User: What is the target, and where is its site?

Advisor: It is a syntaxin N-terminal domain-containing protein from a flowering plant. The site is a long, mostly helical surface with a hydrophobic middle and charged edges.

User: Here are the starting sequences.

Target: MASPSDSWMREFNEASKLADDIGARIAERSSLPPSGPETQRHVSAIRRKITILGTRLDSLESLLAKLPTPLNIRGTLLCVGKE

Binder, a 94-residue minibinder: MEDEEEREKEEREEERIRKIEELLEKLRRVMKKLKDVGKEIQRYPFSALKKKDKGKAEAWLKPKEMFKKLLRKAKKLIKKLKKLLRKEEKEKDD

Here is the predicted structure of the unmutated complex.
Amino acid sequence: MASPSDSWMREFNEASKLADDIGARIAERSSLPPSGPETQRHVSAIRRKITILGTRLDSLESLLAKLPTPLNIRGTLLCVGKE
Amino acid sequence: MEDEEEREKEEREEERIRKIEELLEKLRRVMKKLKDVGKEIQRYPFSALKKKDKGKAEAWLKPKEMFKKLLRKAKKLIKKLKKLLRKEEKEKDD
Repeated sequence: MASPSDSWMREFNEASKLADDIGARIAERSSLPPSGPETQRHVSAIRRKITILGTRLDSLESLLAKLPTPLNIRGTLLCVGKE
Repeated sequence: MEDEEEREKEEREEERIRKIEELLEKLRRVMKKLKDVGKEIQRYPFSALKKKDKGKAEAWLKPKEMFKKLLRKAKKLIKKLKKLLRKEEKEKDD
């Protein structure tokens, strides 16, 4: 059972990797013709990655809301994981 | 010499690609800020929060709220990008 902070960290790392990947794919696009089947396949792949990134950002928003914000966090942080 | 309609299609496509690249660059910058704030959240000392220090408790909330705002910005950019990328592949006429 993963704690909310562990889940948030996993999703954050995945989103970061995906964003870097999308950036790399965009740079590769500059080397392709403005149109054509190879370019269309490349754009479709970017579109799919952007859709996945959106889903991960939604998950991150939900996980962020579960992270503790109490003034007395020591014991509360452990209790959040038990819910 | 080429048909004026064909030339206009190419210009429209080039502008769409340029806009996509602009939005993707903005997304890249927002995600970079998300990474920085996220690392700050991961480094936040739980001991400072245990002591009920109002200043330290408020410092914990700052990166959380900033992360949330950056998430919203990223989601807006993704929504715009999804529209442009879908439009490039296919348009709804029916």

Advisor: All structures and binding effects here are computed, not measured. Each variant changes the binder and is compared with the incumbent, the best design so far.

User: True or false: Ile78Met, Lys82Arg and Arg86Met strengthen binding. Ile78 rests on target Ile50, Leu53 and Gly54; the others have only glancing contacts.

Advisor: False; predicted binding is far weaker, with no reliable pose. Flexible methionine may suit that patch less than isoleucine.

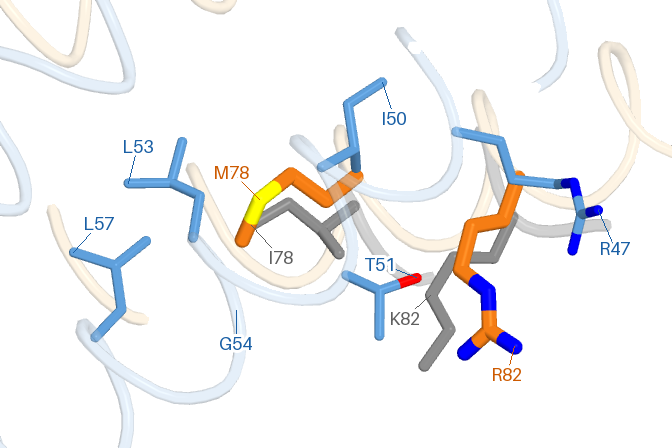
Ile78Met and Lys82Arg by target Ile50, Thr51 and Leu53, with old side chains gray, new ones orange and target residues blue. The close-ups each come from a single predicted structure, whose polar contacts are dashed; the text counts only contacts that most of the models share.

User: Do Leu27Ile, Arg28Asn and Lys64Gln compromise recognition? Leu27 grazes target Leu53, Arg28 hydrogen-bonds to target Gly23's backbone, and Lys64 contacts target Leu64 and Thr69.

Advisor: Yes, severely, in the prediction. Ile27 reaches target Ile50, but Asn28 loses the hydrogen bond and Gln64 keeps only Thr69. Shorter reach at 28 may contribute.

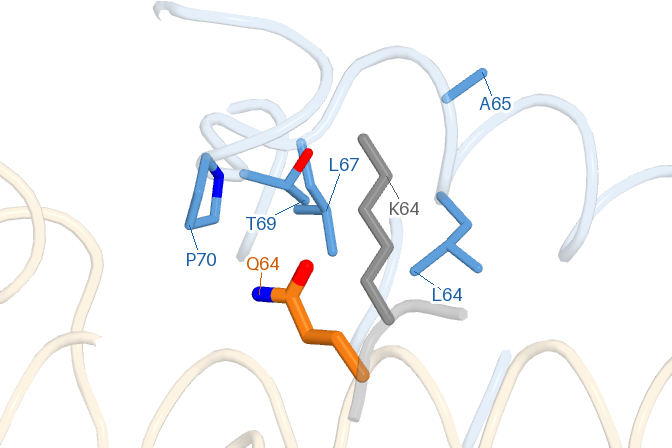
Lys64Gln by target Leu64 and Thr69.

User: Is binding lower or higher after Leu49Ala, Lys50Ala and Lys52Pro? Only Leu49 touches the target, lightly, at Ile73.

Advisor: Neither; it is predicted to be essentially the same. Ala50 now brushes Ile73, and binder Trp60 loses its hydrogen bond to target Pro68's backbone. These positions seem peripheral.

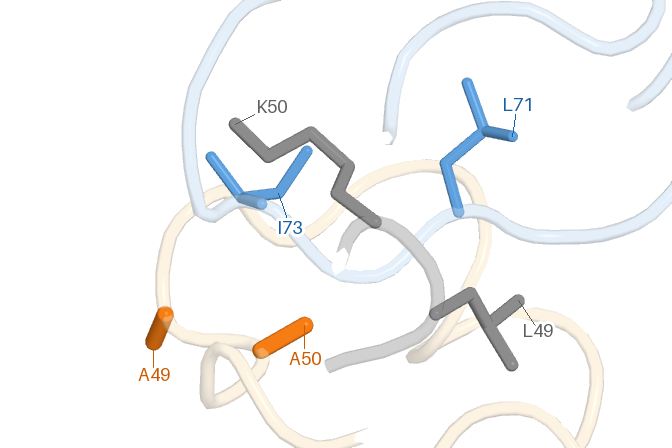
Lys50Ala and Leu49Ala by target Leu71 and Ile73, with the old binder overlaid on the new pose.

User: True or false: Leu49Ala, Lys64Val and Lys82Leu strengthen binding. Leu49 and Lys64 sit as before; Lys82 skims target Ile50 and Thr51.

Advisor: False; modelled binding weakens. Val64 keeps target Leu64 but loses Thr69, while Leu82 gains packing on target Arg47 and Ile50. These mixed contacts leave the decline unexplained.

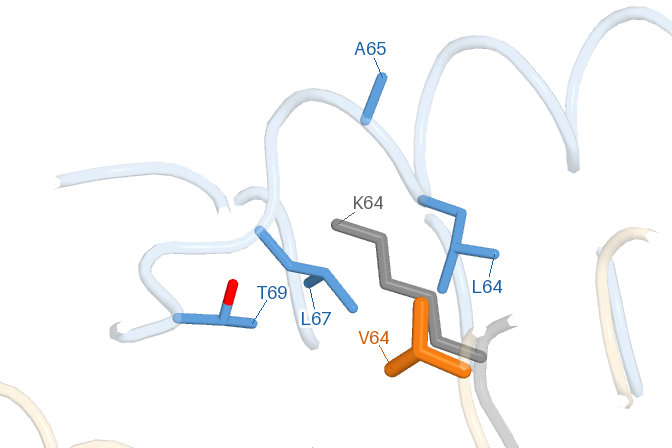
Lys64Val by target Leu64 and Thr69.

User: Do Lys52Met, Ala57Gln and Trp60Asp compromise recognition? Only Trp60 engages the target, through that Pro68 hydrogen bond.

Advisor: Yes, predicted recognition suffers. None of the new residues holds a contact. Losing the bond was tolerated earlier, so the large ring itself may matter.

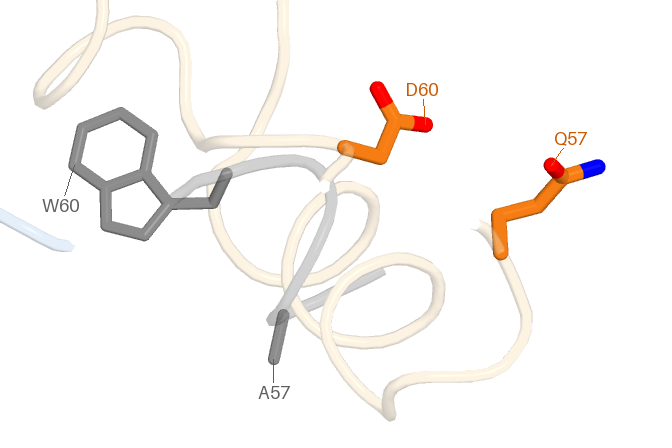
Trp60Asp and Ala57Gln, with the old binder overlaid on the new pose and no target residue near enough to draw.

User: Is binding lower or higher after Leu34Gln, Lys35Glu and Leu85Met? Leu34 grazes target Phe12 and Leu57, Lys35 contacts target Phe12 and Ser16 and pairs with Asp20, and Leu85 meets target Arg47.

Advisor: Much lower, as computed, and the pose is uncertain. Polar glutamine may be a poor neighbor for Phe12.

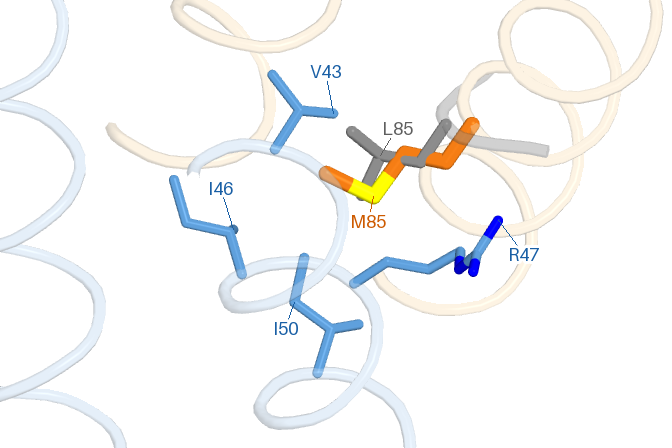
Leu85Met by target Ile46, Arg47 and Ile50.

User: True or false: Met31Ile, Leu49Lys and Ile78Val strengthen binding. Met31 lies against target Ala19 and Leu57; Leu49 and Ile78 sit as before.

Advisor: False; expected binding falls sharply, without a dependable pose. Shorter side chains at 31 and 78 may underfill the interface.

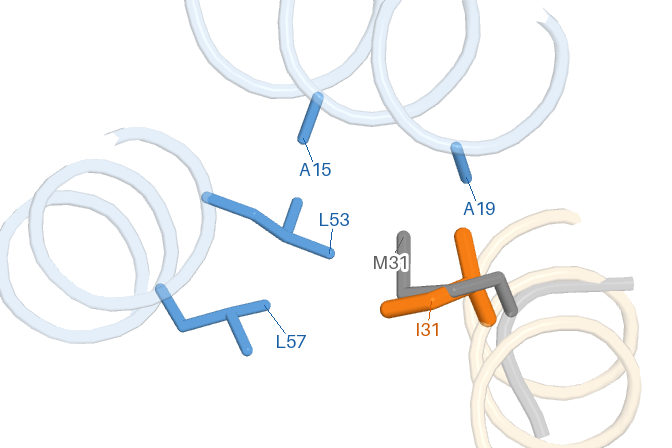
Met31Ile by target Ala19 and Leu57.

User: Do Lys35Asp, Leu85Val and Lys92Leu compromise recognition? Lys35 has its salt bridge to target Asp20, Leu85 contacts target Arg47, and Lys92 is free.

Advisor: No, predicted recognition improves, making this the incumbent. The pose shifts. Leu92 nestles against target Ser35, Thr39, Gln40 and Val43, its backbone hydrogen-bonding to Gln40. Val85 meets target Ile46, Arg47 and Ile50, while Asp35 keeps only Phe12. Extended packing along the binder's third helix probably outweighs the lost salt bridge, though no change is tested alone.

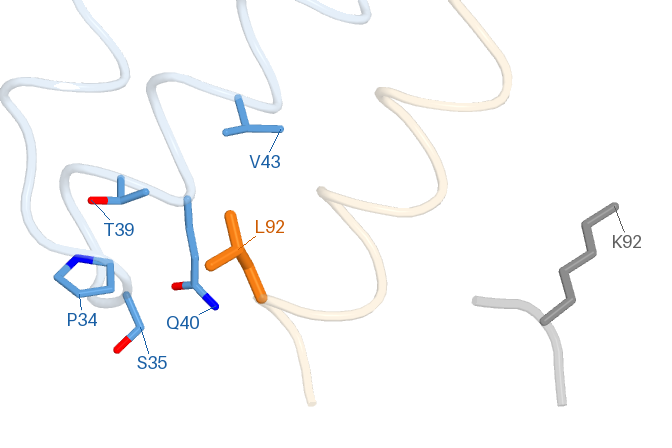
Lys92Leu by target Thr39, Gln40 and Val43, with the old binder overlaid on the new pose.

User: Is binding lower or higher after Leu34Asp, Leu49Phe and Lys82Gln? Leu34 now rests on target Phe12, Lys82 on target Ile50 and Thr51, and Leu49 is free.

Advisor: Far lower in the model, although Phe49 reaches target Ile73 and Gln82 hydrogen-bonds to Thr51. Asp34 still touches Phe12, and burying a charge there is probably costly.

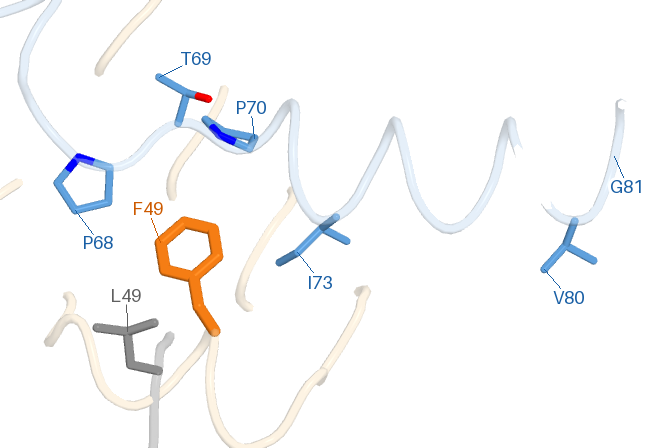
Leu49Phe by target Pro70 and Ile73.

User: True or false: Phe67Asn, Ala74Asp and Val85Lys strengthen binding. Phe67 contacts target Trp8 and Leu64, Ala74 grazes target Leu57, and Val85 lies on target Ile46, Arg47 and Ile50.

Advisor: False; predicted binding drops steeply, with no trustworthy pose. Each puts a polar group against hydrophobic surface, and Lys85 may also repel Arg47.

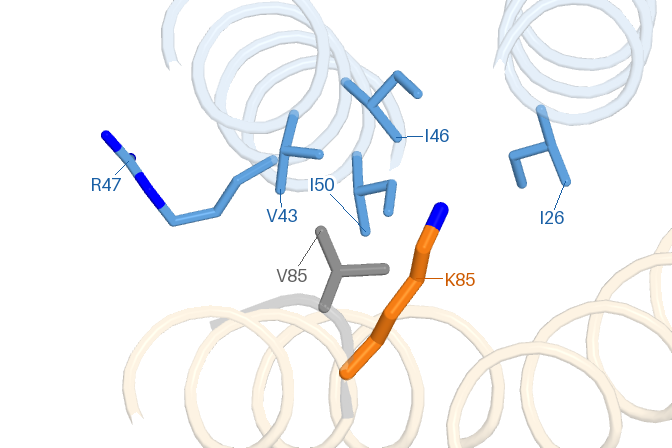
Val85Lys by target Ile46, Arg47 and Ile50, with the variant overlaid on the earlier pose.

User: Do Glu13Ser, Leu24Phe and Met31His compromise recognition? Glu13 pairs with target Arg29, Leu24 covers target Ile22, Gly23 and Ile26, and Met31 meets target Ala15 and Ser16.

Advisor: No, modelled recognition is about the same, so the incumbent stays. Ser13 loses the salt bridge, Phe24 adds target Ala19, and His31 adds target Phe12 and a hydrogen bond to Ser16. Gains and losses may cancel.

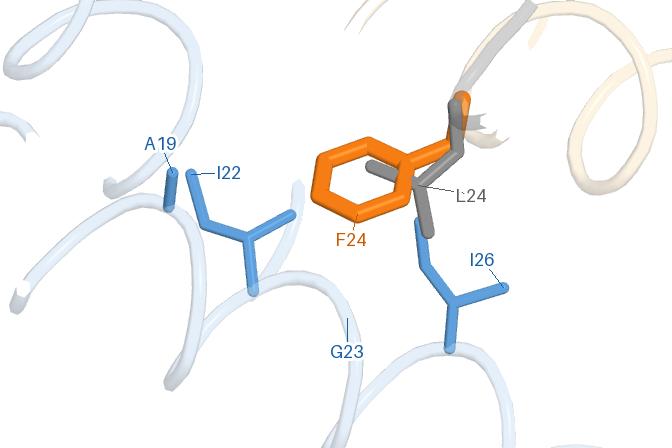
Leu24Phe by target Ala19, Ile22, Gly23 and Ile26.

User: Is binding lower or higher after Glu58Lys, Glu65Met and Glu88Lys? Only Glu88 touches the target, pairing with Arg29 and resting on Val43.

Advisor: Much lower, by prediction. Lys88 puts a positive charge beside Arg29, and binder Leu92 loses its hydrogen bond. Repulsion probably loosens this end.

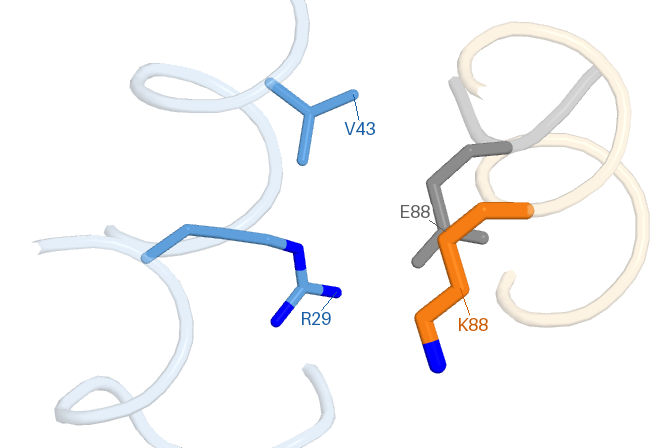
Glu88Lys by target Arg29 and Val43.

User: True or false: Trp60Arg, Phe67Tyr and Leu92Lys strengthen binding. Trp60 lies along target Pro68, Thr69 and Pro70, Phe67 by target Trp8, and Leu92 by target Val43.

Advisor: False; computed binding is far weaker, and no pose is convincing. Adding charge or a hydroxyl at these hydrophobic contacts plausibly disrupts packing.

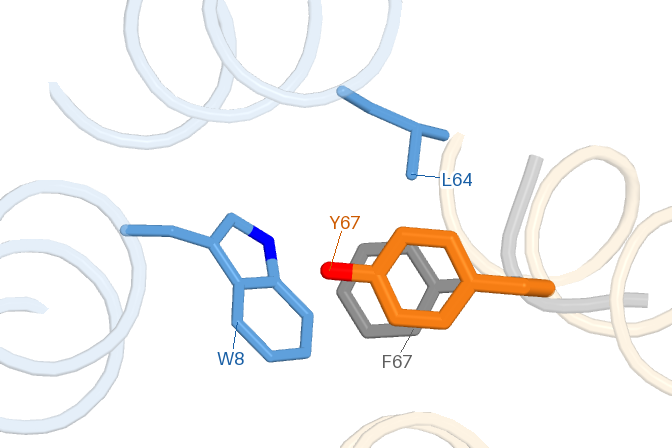
Phe67Tyr by target Trp8 and Leu64, with the variant overlaid on the earlier pose.

User: Do Asp35Glu, Ala74Ser and Glu89Asp compromise recognition? Asp35 touches target Phe12, Ala74 skims target Leu57, and Glu89 hydrogen-bonds to target Ser44 and pairs with Arg47.

Advisor: Yes, greatly, the prediction says, leaving the pose unresolved. Aspartate at 89 may be too short to reach its partners. Glutamate at 35 also appears in an earlier poor variant, so blame is uncertain.

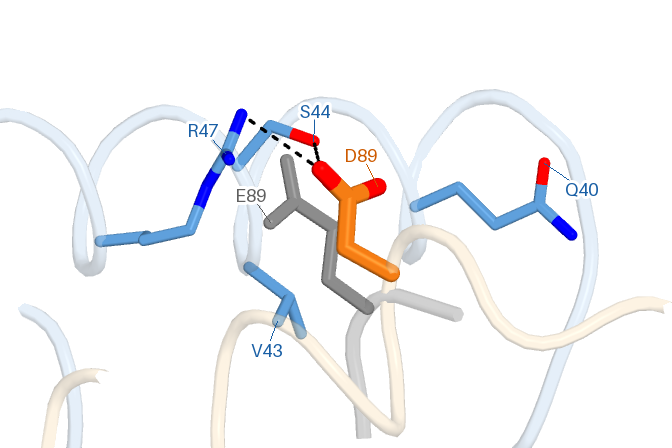
Glu89Asp by target Ser44 and Arg47.

User: Is binding lower or higher after Arg28Met, Leu34Met and Lys64Val? Arg28 now only brushes target Asp20, Leu34 contacts target Phe12, and Lys64 meets target Leu64 and Thr69 and hydrogen-bonds to Leu67's backbone.

Advisor: Higher, as predicted, and this becomes the incumbent. Met28 settles on target Ala19 and Asp20, Met34 keeps Phe12, and binder Phe67 regains Phe12. Val64 has no lasting contact. Better packing along the binder's first helix is a plausible cause, though credit cannot be divided.

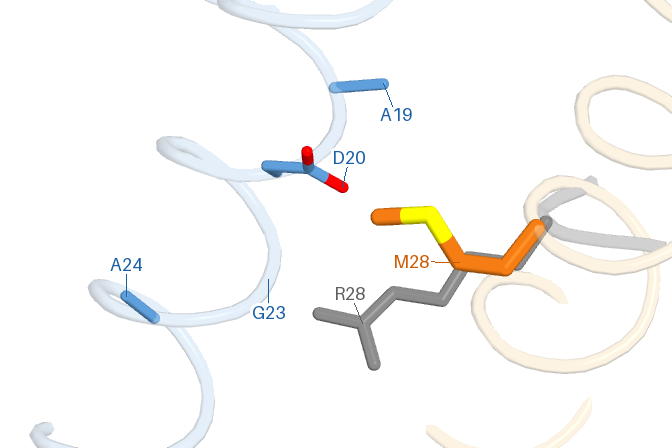
Arg28Met by target Ala19 and Asp20.

User: True or false: Glu4Ala, Ile20Gln and Leu61Gln strengthen binding. Glu4 is free, Ile20 contacts target Ile26, and Leu61 meets target Pro70 and Ile73.

Advisor: False; expected binding is essentially unchanged. Gln20 only grazes Ile26 and Gln61 keeps just Pro70. Binder Leu81 replaces Leu24 against Ile26, perhaps compensating.

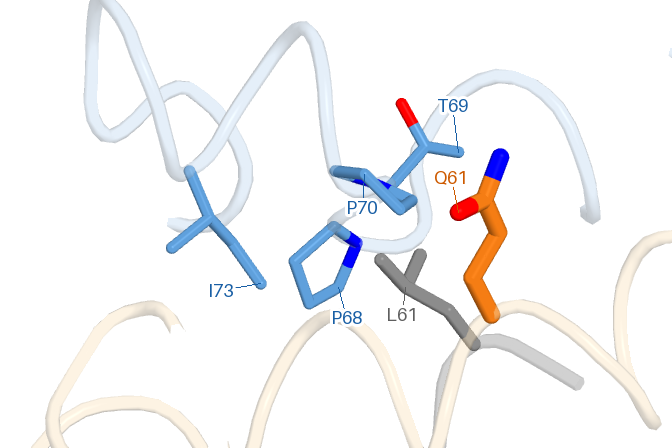
Leu61Gln by target Pro70 and Ile73.

User: Do Ile20Gln, Leu61Gln and Ala74Leu compromise recognition? Ile20 and Leu61 start from the same contacts, and Ala74 grazes target Leu57.

Advisor: No, predicted recognition is unaffected. The glutamines behave as before. Leu74 presses on Leu57 while binder Ile78 loses it, apparently an even trade.

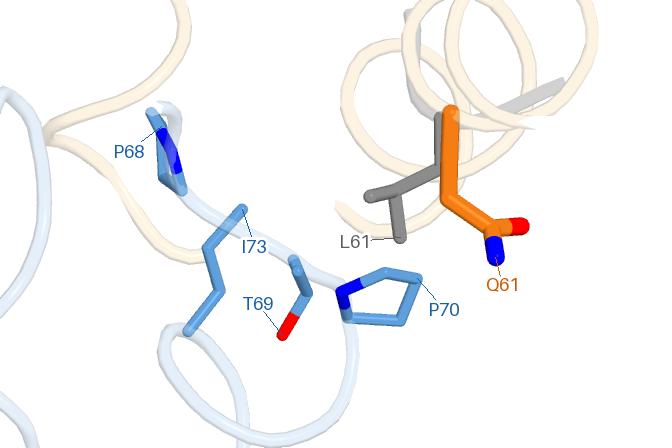
Leu61Gln by target Pro68, Pro70 and Ile73.

User: Which design is best overall?

Advisor: The incumbent carrying Arg28Met, Leu34Met, Lys35Asp, Lys64Val, Leu85Val and Lys92Leu. Its predicted binding is far better than the start's, with a confidently modelled interface.

Its sequence is: MEDEEEREKEEREEERIRKIEELLEKLMRVMKKMDDVGKEIQRYPFSALKKKDKGKAEAWLKPVEMFKKLLRKAKKLIKKLKKLVRKEEKELDD

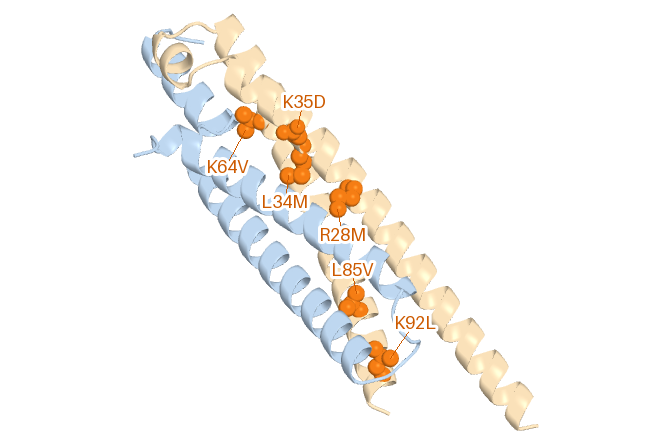
The final complex, with the target pale blue, the binder pale orange and changed side chains as orange spheres.

User: What does this target want from a binder?

Advisor: The predictions favor a long hydrophobic strip, although grouped changes make individual preferences tentative. Binder Met28 covers target Ala19, Met34 and Phe67 meet target Phe12, and Trp60 lies on target Pro68. Binder Leu71 and Ile78 contact target Leu57, Val85 meets target Ile50, and Leu92 extends the strip to target Thr39 and Val43.

At the edges, the predictions favor complementary charges: binder Glu88 for target Arg29, Glu89 for target Arg47, and Lys75 for target Asp58 and Glu61. Binder positions 20 and 61 tolerate glutamine.

They disfavor polar side chains at binder positions 34, 67 and 74, charges at 60 and 85, lysine at 88 or 92, and shorter side chains at 78 or 89.